The surface this binder covers is a short, mixed patch near the start of the target chain: a loop followed by a strand. The loop offers a greasy leucine, several prolines and both positive and negative charges. The strand adds more proline, a glycine that leaves its backbone exposed, an aromatic ring and an acidic side chain. The target is a cupin domain-containing protein from the Terrabacteria group, and the binder is a nanobody, a single antibody domain that reaches its target mainly through three loops, CDR1, CDR2 and CDR3. Structures and outcomes alike are computed here, not measured: they are likely, but nobody has verified them at the bench.

Target: MDAPRKIDLMLDSGPERGPVYETDPMQIMRIRLQPGESLPFHKANSNVLLVPLTGTLQFEEESGEKHIVEHGEALEVAFQTPMLVSNPGEELLTFLVLKTPHPKVMGDEG

Starting binder: QVQLVESGGGSVQAGGSLRLSCAASGSISSIHLLGWFRQAPGKEREGVAALIRKYEYTYYADSVKGRFTVSLDNAKNTVYLQMNSLKPEDTALYYCAADLSKIVSPFREEYYDYWGQGTQVTVSA

Predicted complex (target, then binder):
């Protein structure tokens, strides 16, 4: 039987975009964006929750409507929604992308 | 079922370089993280660098960031630690370790299932 294990979500080291947790039913990525940075355009490769840990996350819909997501909030984004995510603030944005199911079962490895 | 064998340790003057190797054998497809740890005399063992085998994402302790590089040669099932700009405080017994869980906690030694015997690195002033 496996003991409980901690995940180090706030490491200063590690990739600016990379996995922090993977099981067959889900994947969690950690992403860090400097002030003014944006993710490269892509479509969500699963159903996701965007969960800021520090800083401020901006999500922009194709319509141009913007959503600001702060610490203590999460944003639900459905499969294949354009991921127009940026850091509009003045501090480092660290956020999690909780993907369920794992992207591999959605037919898209990305 | 995983065996790890380190090599490449030795003595070098401050400012020099060494490359450590860790050859993995056995059930290597089960390895998620490959990590390098070190223990200086009288100190606790500490994480130095780590790599996620599948994606080759890398992690570094602050004390070695910019000087050390971890990499993987999948063809040889060997992980390397390139150590540049070595300092006397890098003197330690260096260990290679493997973690089979899918949790990314690269510097928590208690999560690593398999360990090598270590290779000594000595950096003289």
């Amino acid at each position: 039987m496996d003991a409980p294990r901690k995940i180090d979500l706030m490491l200063d080291s590690g990739p600016e975009r990379g996995p922090v947790y993977e099981t067959d039913p889900m994947q969690i990525m950690r992403i860090r964006l400097q002030p003014g940075e944006s993710l490269p355009f892509h479509k969500a490769n699963s159903n996701v929750l965007l969960v800021p840990l520090t800083g401020t996350l901006q999500f922009e819909e194709e319509s141009g409507e913007k959503h600001i997501v702060e610490h203590g909030e999460a944003l639900e984004v459905a499969f294949q929604t354009p991921m127009l995510v940026s850091n509009p603030g003045e501090e480092l944005l660290t956020f999690l992308v909780l993907k369920t199911p794992h992207p591999k079962v959605m037919g898209d490895e990305g | 079922q995983v065996q790890l064998v380190e090599s490449g340790g030795g003595s070098v003057q401050a400012g020099g370089s060494l490359r450590l190797s860790c050859a993995a054998s056995g059930s290597i497809s089960s390895i998620h993280l490959l990590g390098w740890f070190r223990q200086a005399p009288g100190k606790e063992r500490e994480g130095v660098a780590a790599l996620i085998r599948k994606y080759e994402y890398t992690y570094y302790a602050d004390s070695v960031k910019g000087r050390f590089t971890v990499s993987l040669d999948n063809a040889k099932n060997t992980v390397y630690l390139q150590m540049n700009s070595l300092k006397p405080e890098d003197t330690a017994l260096y260990y290679c370790a493997a973690d089979l869980s899918k949790i990314v906690s690269p510097f928590r030694e208690e999560y690593y299932d398999y360990w090598g015997q270590g290779t000594q690195v000595t950096v003289s002033a």

Numbers run sequentially along each chain, so they need not match standard antibody numbering. On the target, the loop side of the patch includes Arg5, Lys6, Ile7, Asp8, Leu11, Asp12 and Pro15, and the strand side includes Pro19, Val20, Tyr21 and Glu22. For the starting binder, the model does not settle on a trustworthy way of docking, so its contacts cannot be read. Each step below changes one or two binder residues in the running best.

Step 1 combines two mutations in the binder's CDR3, Ile103 to Tyr and Val104 to Ile. With no reliable docked position, what the old residues touch is unknown. The predicted call: worse. The new pair has no dependable position either, so the contacts offer no explanation, and the starting binder remains the running best.

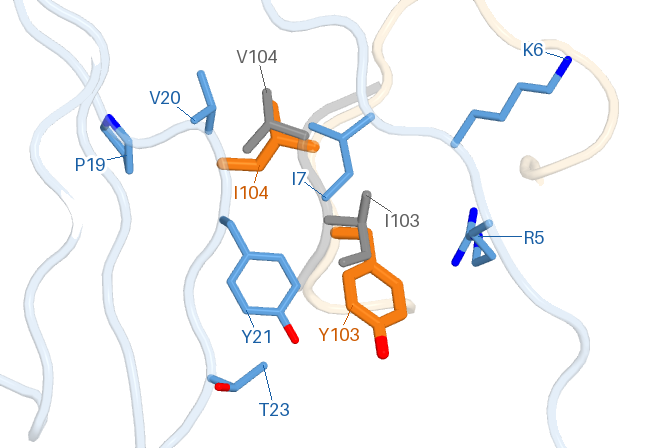
Ile103 to Tyr and Val104 to Ile in the binder, old side chains gray and new ones orange, with target residues including Arg5, Ile7 and Tyr21 in blue. Dashes in these pictures mark polar contacts in a single prediction; only those that persist from model to model count as bonds in the text.

Step 2 takes the starting binder again and changes Lys102 to Glu and Ser105 to Asn, both in CDR3. The old contacts are again unreadable. Benchmarked against the running best, the double variant ranks lower for predicted binding. The docking stays unsettled. One possible reason is charge: Glu102 swaps a positive side chain for a negative one, and the target patch has acidic residues. The two mutations cannot be separated, and neither is kept.

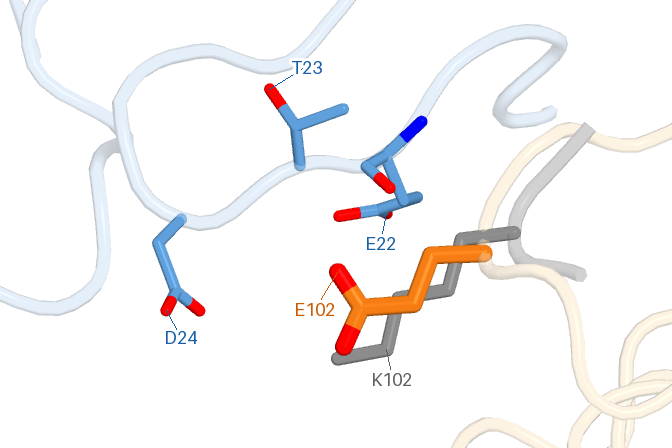
Lys102 to Glu in the binder, with the target's Glu22, Thr23 and Asp24.

Step 3 is a single mutation in CDR2, Ile52 to Leu, again on the starting binder. The two side chains are equally greasy and the same size, differing only in where they branch. Ile52 has no readable contact. The mutation appears to improve predicted binding to the target, and by a large margin. The model now gives a confident docked position, with Leu52 resting against the target's Pro19. The different branching probably suits this spot better. This variant becomes the running best.

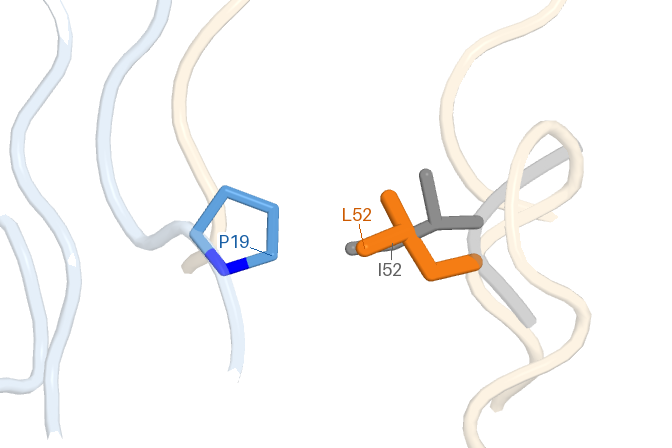
Ile52 to Leu in the binder, beside the target's Pro19.

Step 4 returns to the same position, with Leu52 to Lys. The old leucine lies against the target's Pro19. The Lys52 variant is predicted to lose a great deal of affinity for the target. The confident docking disappears, and no new contact can be read. A likely reason is that a charged side chain gains little from a nonpolar proline. Leu52 stays.

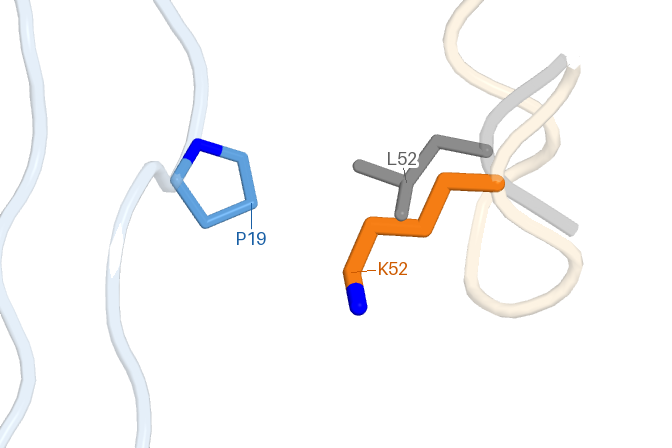
Leu52 to Lys in the binder, beside the target's Pro19.

Step 5 joins Tyr59 to Ser, in CDR2, with Phe107 to Tyr, in CDR3. Tyr59 covers the target's Leu11, Ser13, Gly14 and Pro15, while Phe107 also leans on Leu11. Together the mutations make predicted binding much weaker, and the docking is no longer reliable. Serine is probably too small to cover what the tyrosine ring covers, though the share owed to Tyr107 is unknown. The running best is unchanged.

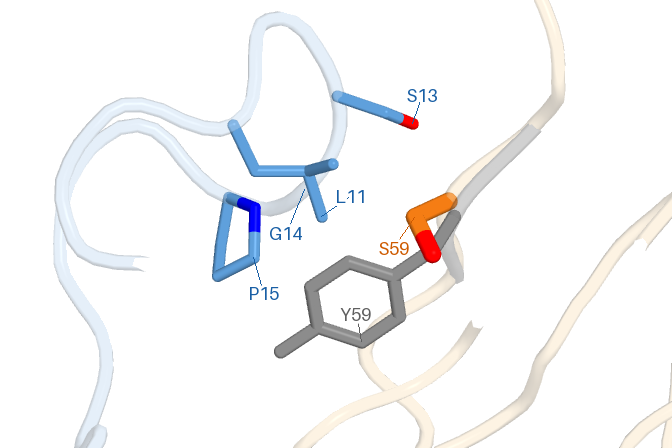
Tyr59 to Ser in the binder, laid onto the earlier design's pose, with the target's Leu11, Ser13, Gly14 and Pro15.

Step 6 changes two CDR2 tyrosines, Tyr55 to Phe and Tyr59 to Ile. Tyr55 rests on the target's Pro19 and Glu22 and hydrogen-bonds to Glu22; Tyr59 covers the stretch from Leu11 to Pro15. Assessed together, they give a binder predicted to underperform the running best by far. No dependable contacts remain. Phe55 lacks the hydroxyl that could bond to Glu22, and Ile59 lacks an aromatic ring; either loss could contribute. Both tyrosines stay.

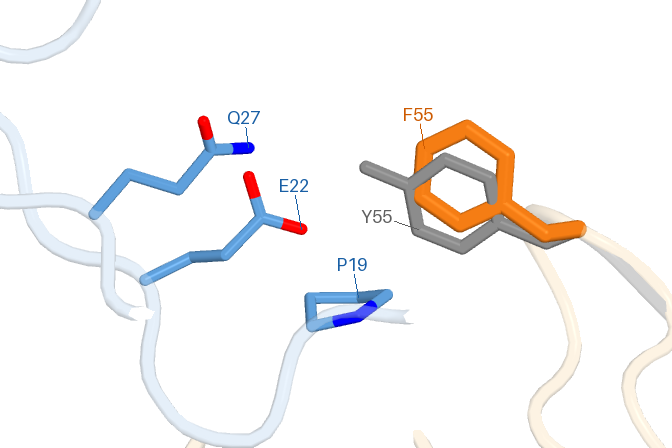
Tyr55 to Phe in the binder, laid onto the earlier design's pose, with the target's Pro19, Glu22 and Gln27.

Step 7 pairs His32 to Tyr, in CDR1, with Leu100 to Arg, in CDR3. Neither old residue holds a steady contact with the target. The predicted call: better. Tyr32 now hydrogen-bonds to the target's Glu22, whereas Arg100 finds no steady partner, and Leu52 loses its firm hold on Pro19. The new bond to Glu22 is a plausible source of the gain, but the pair is scored together. Both mutations carry forward in the new running best.

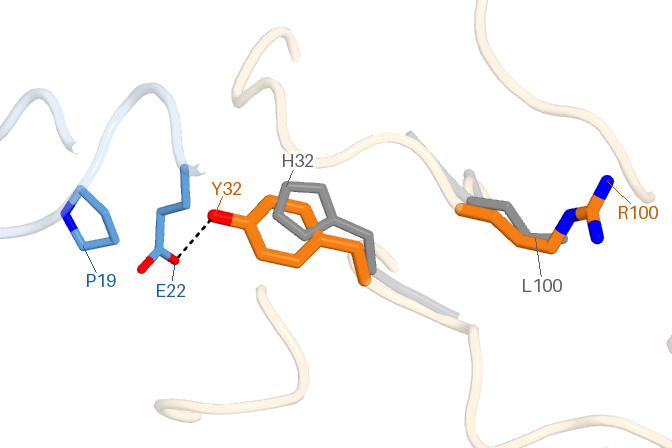
His32 to Tyr and Leu100 to Arg in the binder, with the target's Pro19 and Glu22.

Step 8 changes Lys102 to Gln and Glu110 to Asp, both in CDR3. Lys102 lies against the target's Glu22 and is joined to it backbone to backbone; Glu110 has no steady contact. Benchmarked against the running best, this variant ranks far lower for predicted binding. The docking becomes unreliable. Glutamine lacks lysine's positive charge, which may matter beside an acidic residue, but the two mutations are not separated. Neither is kept.

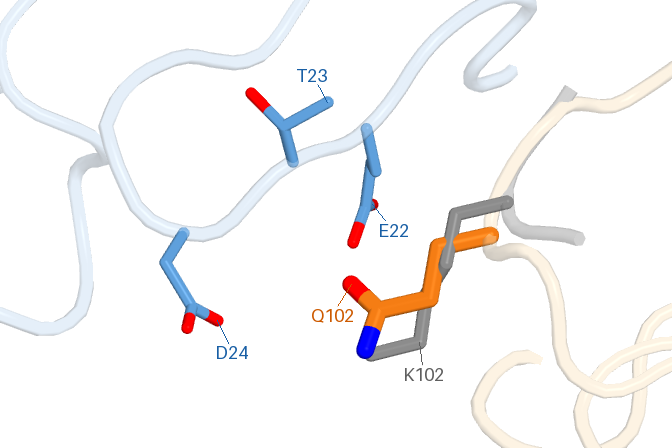
Lys102 to Gln in the binder, with the target's Glu22, Thr23 and Asp24.

Step 9 combines Lys54 to Arg, in CDR2, with Ser105 to Ala, in CDR3. Lys54 only grazes the target's Glu22 and Glu109, while the Ser105 side chain hydrogen-bonds to the backbone of the target's Lys6 and Asp8. The pair appears to impair predicted binding severely. Arg54 still brushes Glu22, Ala105 merely skims Lys6 and Asp8, and Phe107 loses its contact with Leu11. Alanine has no hydroxyl to make the serine's bonds, a likely part of the loss. The running best stands.

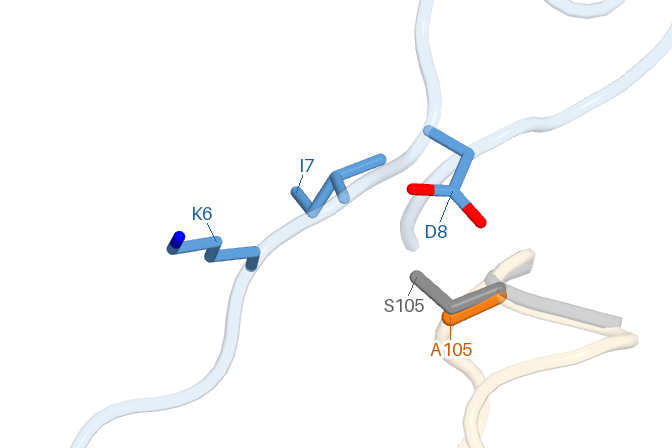
Ser105 to Ala in the binder, with the target's Lys6, Ile7 and Asp8.

Step 10 changes position 105 alone, Ser105 to Arg. The serine makes the same side-chain hydrogen bonds to the backbone of Lys6 and Asp8. The Arg105 variant is predicted to lose affinity for the target, and the loss is large. No reliable docking survives. Arginine is much bulkier than serine, and its positive charge would sit near the target's Lys6; either could be the problem. Ser105 stays.

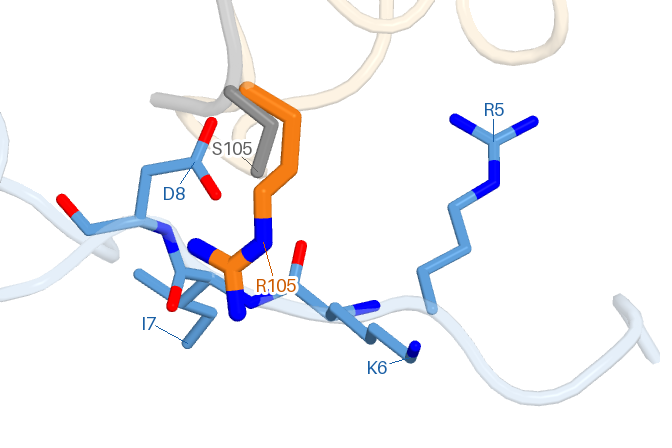
Ser105 to Arg in the binder, laid onto the earlier design's pose, with the target's Arg5, Lys6, Ile7 and Asp8.

Step 11 is Tyr57 to His, in CDR2. The tyrosine lies across the target's Pro15, Gly18 and Pro19. This mutation makes predicted binding much weaker, and the model loses its confident docking. Histidine is aromatic too, but smaller and more polar, so it probably covers these prolines less well. Tyr57 is retained.

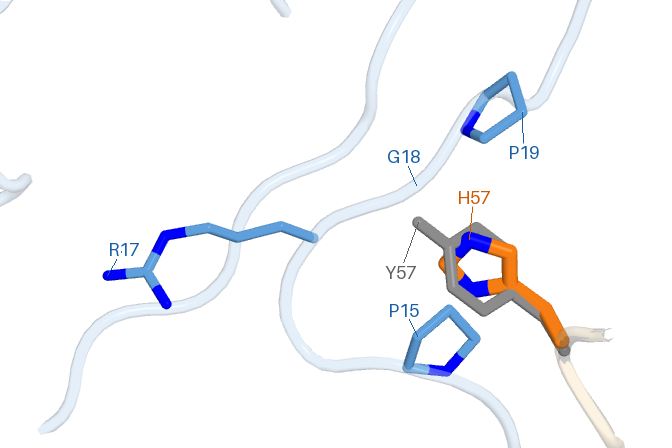
Tyr57 to His in the binder, with the target's Pro15, Arg17, Gly18 and Pro19.

Step 12 introduces two prolines into CDR3, Lys102 to Pro and Glu109 to Pro. Lys102 rests on the target's Glu22 and shares a backbone-to-backbone hydrogen bond with it; the binder's Glu109 has no steady contact. Assessed as a pair, they give a binder predicted to outperform the running best. Pro102 keeps both contacts with Glu22, Pro109 touches nothing steadily, and Val104 gains a backbone-to-backbone bond with the target's Asp8. Proline is rigid and may help hold the loop in its bound shape. Both prolines carry forward in the new running best.

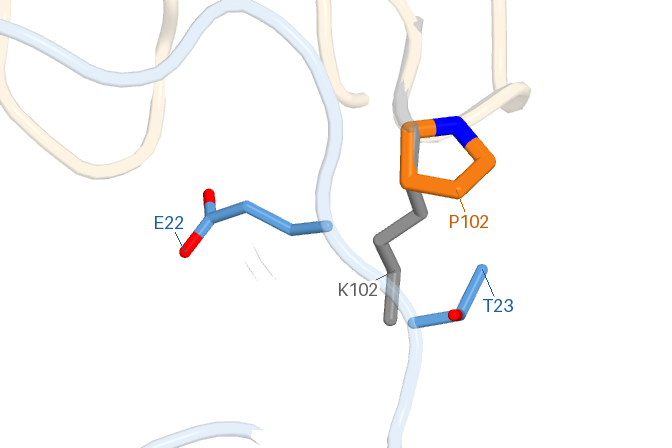
Lys102 to Pro in the binder, with the target's Glu22 and Thr23.

Step 13 joins Leu52 to Gln, in CDR2, with Asp99 to Glu, in CDR3. Leu52 now just grazes the target's Pro19, while Asp99 forms a salt bridge with the target's Arg5. The predicted call: worse. Gln52 brushes Glu22 instead, Glu99 keeps the salt bridge, and Tyr57 gains contact with Gly18, but Lys54 loses a salt bridge with Glu22. That lost charge pairing may account for some of the drop. Neither mutation is kept.

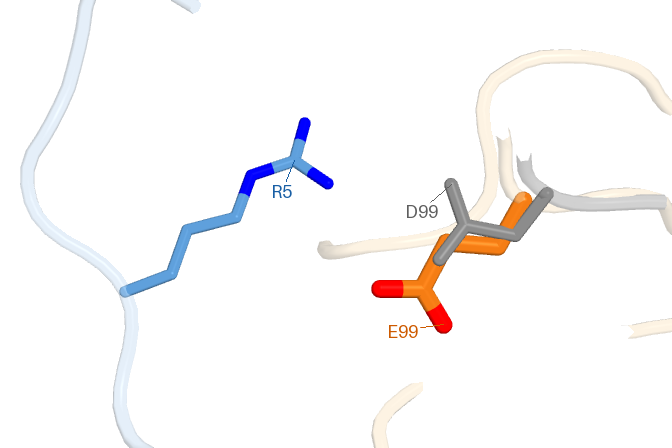
Asp99 to Glu in the binder, with the target's Arg5.

Step 14 is Tyr59 to Phe, which removes one hydroxyl and keeps the ring. The tyrosine covers the target's Leu11, Ser13, Gly14 and Pro15. Benchmarked against the running best, the Phe59 variant ranks lower for predicted binding. Phe59 covers the same four residues, yet Phe107 loses its contact with Leu11. The contacts at position 59 therefore do not explain the drop, though the missing hydroxyl may act indirectly. Tyr59 stays.

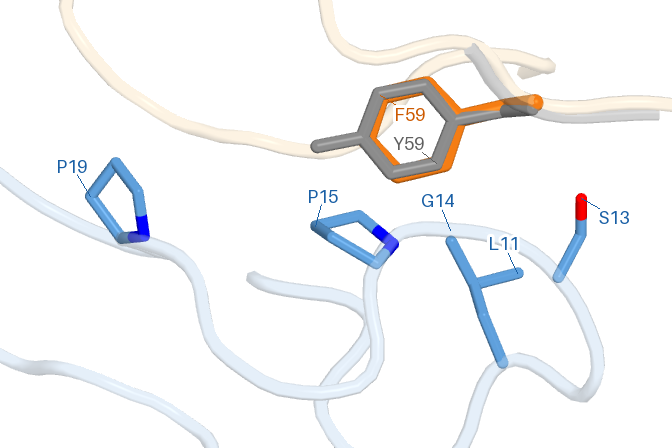
Tyr59 to Phe in the binder, with target residues including Leu11, Ser13, Gly14 and Pro15.

Step 15 changes two CDR3 residues, Pro102 to Phe and Phe107 to Ile. Pro102 holds the target's Glu22 through its backbone and rests against it; Phe107 leans on Leu11. The pair appears to impair predicted binding strongly, leaving no dependable docking. Phe102 is much larger than proline and may not fit, while Ile107 gives up an aromatic ring. Their shares cannot be told apart, and the running best is unchanged.

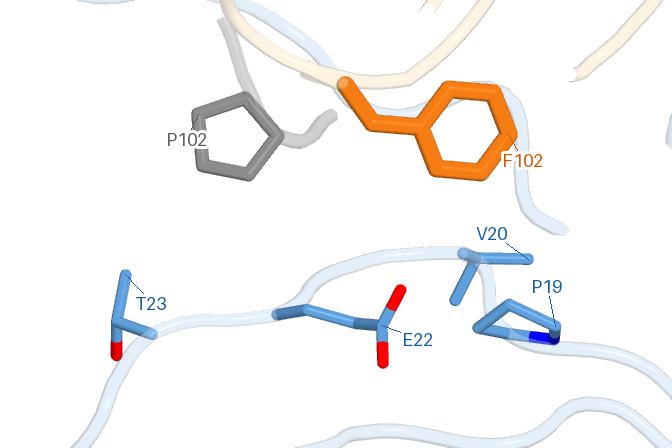
Pro102 to Phe in the binder, laid onto the earlier design's pose, with the target's Pro19, Val20, Glu22 and Thr23.

Step 16 is Ile103 to Phe, in CDR3. The isoleucine nestles against the target's Arg5, Ile7 and Tyr21. The Phe103 variant is predicted to lose affinity for the target by a wide margin. Phe103 touches the same three residues, and Tyr57 gains Gly18. However, Lys65 loses its side-chain bond to the backbone of Asp12, and Tyr111 loses its backbone bond to Arg5. The larger ring may push neighboring parts of the binder out of place. Ile103 stays.

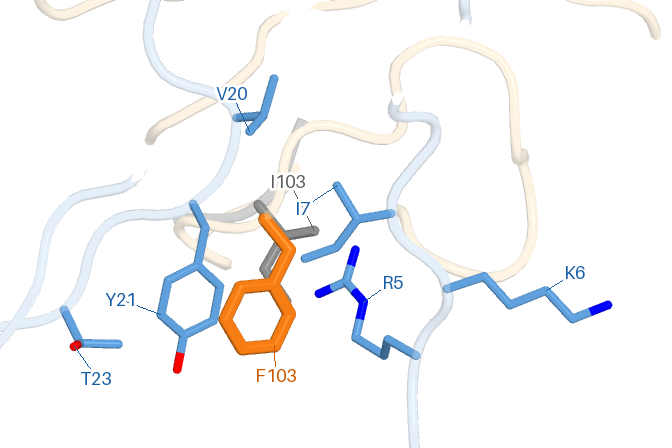
Ile103 to Phe in the binder, with target residues including Arg5, Ile7 and Tyr21.

Step 17 is Ser105 to Leu. In the running best, the serine side chain hydrogen-bonds to the backbone of the target's Lys6. The mutation makes predicted binding much weaker, and the docking is no longer trustworthy. Leucine is larger and cannot make that hydrogen bond, a likely reason for the loss. Ser105 is retained.

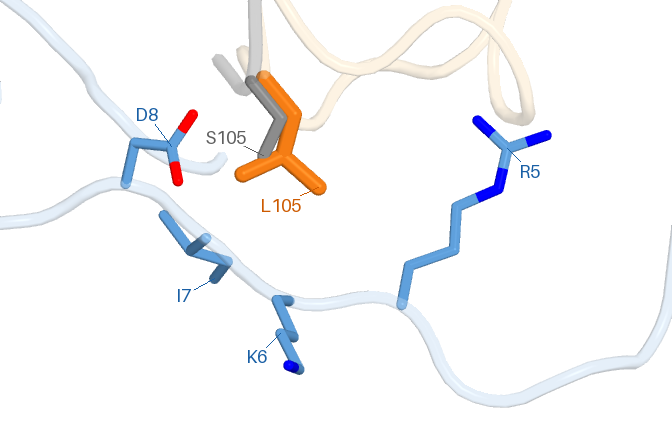
Ser105 to Leu in the binder, laid onto the earlier design's pose, with the target's Arg5, Lys6, Ile7 and Asp8.

Step 18 is Tyr32 to Ile, in CDR1. The tyrosine hydrogen-bonds to the target's Glu22. Assessed on its own, the mutation gives a binder predicted to underperform the running best by far. Ile32 has no steady contact. Leu52 regains Pro19 and Pro102 reaches Thr23, but Val104 loses its backbone bond with Asp8. Isoleucine cannot replace the tyrosine's hydrogen bond, and the added greasy contacts do not seem to compensate. Tyr32 stays.

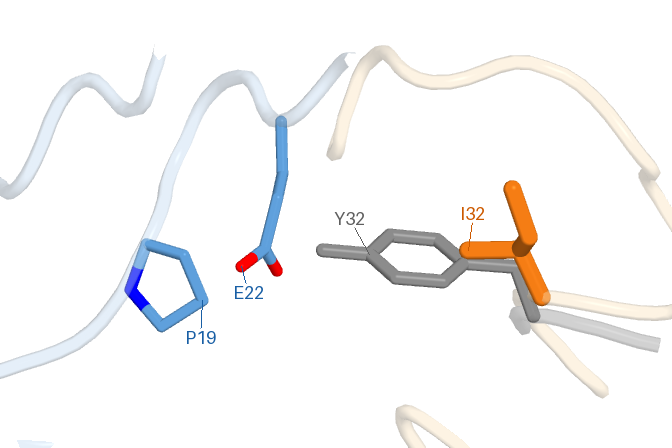
Tyr32 to Ile in the binder, with the target's Pro19 and Glu22.

The overall best is therefore the variant from step 12. It differs from the starting binder by His32 to Tyr, Ile52 to Leu, Leu100 to Arg, Lys102 to Pro and Glu109 to Pro, and is predicted to bind far better than the start.

Best binder: QVQLVESGGGSVQAGGSLRLSCAASGSISSIYLLGWFRQAPGKEREGVAALLRKYEYTYYADSVKGRFTVSLDNAKNTVYLQMNSLKPEDTALYYCAADRSPIVSPFRPEYYDYWGQGTQVTVSA

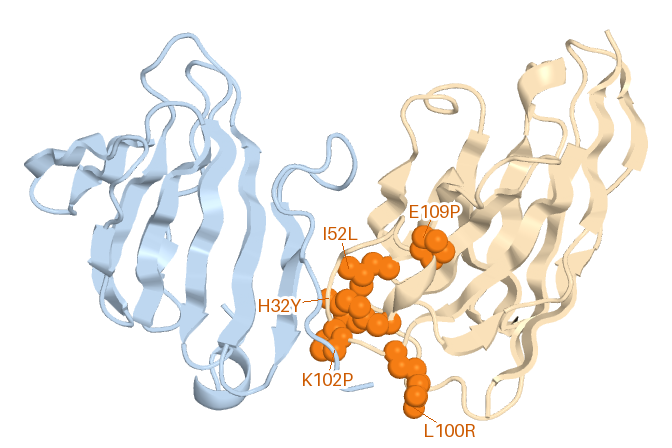
The whole complex, target pale blue and binder pale orange, with the side chains that differ from the start as orange spheres.

What does this target want from a binder? The predictions favor tyrosines in CDR2 over its proline-rich surface. Tyr57 covers Pro15 and Pro19, and histidine does poorly there. Tyr59 covers Leu11 to Pro15; phenylalanine ranks lower, and serine and isoleucine fare badly in paired changes. Glu22 favors partners that can hydrogen-bond or carry positive charge: Tyr32, Tyr55 and Lys54 all engage it. Replacing Tyr32 with isoleucine is costly, while the evidence at 55 and 54 comes only from pairs.

Position 52 favors leucine over the starting isoleucine and over lysine. Glutamine also ranks lower, but alongside another mutation. Since Leu52 only grazes Pro19 in the best design, that contact cannot be the whole story.

In CDR3, position 105 favors a small side chain that can hydrogen-bond to the target's backbone; arginine and leucine are both predicted to be very costly. Position 103 favors isoleucine over the bulkier phenylalanine. Proline at 102 is favored together with proline at 109, while glutamate, glutamine and phenylalanine at 102 all rank lower in pairs. An acidic residue at 99 suits Arg5, though the choice between aspartate and glutamate is unresolved. Phe107, against Leu11, is best left alone until it is tested singly.

Above all, the predictions advise against putting bulk or charge where a small or greasy side chain already fits, and against assuming that a preserved contact means preserved affinity.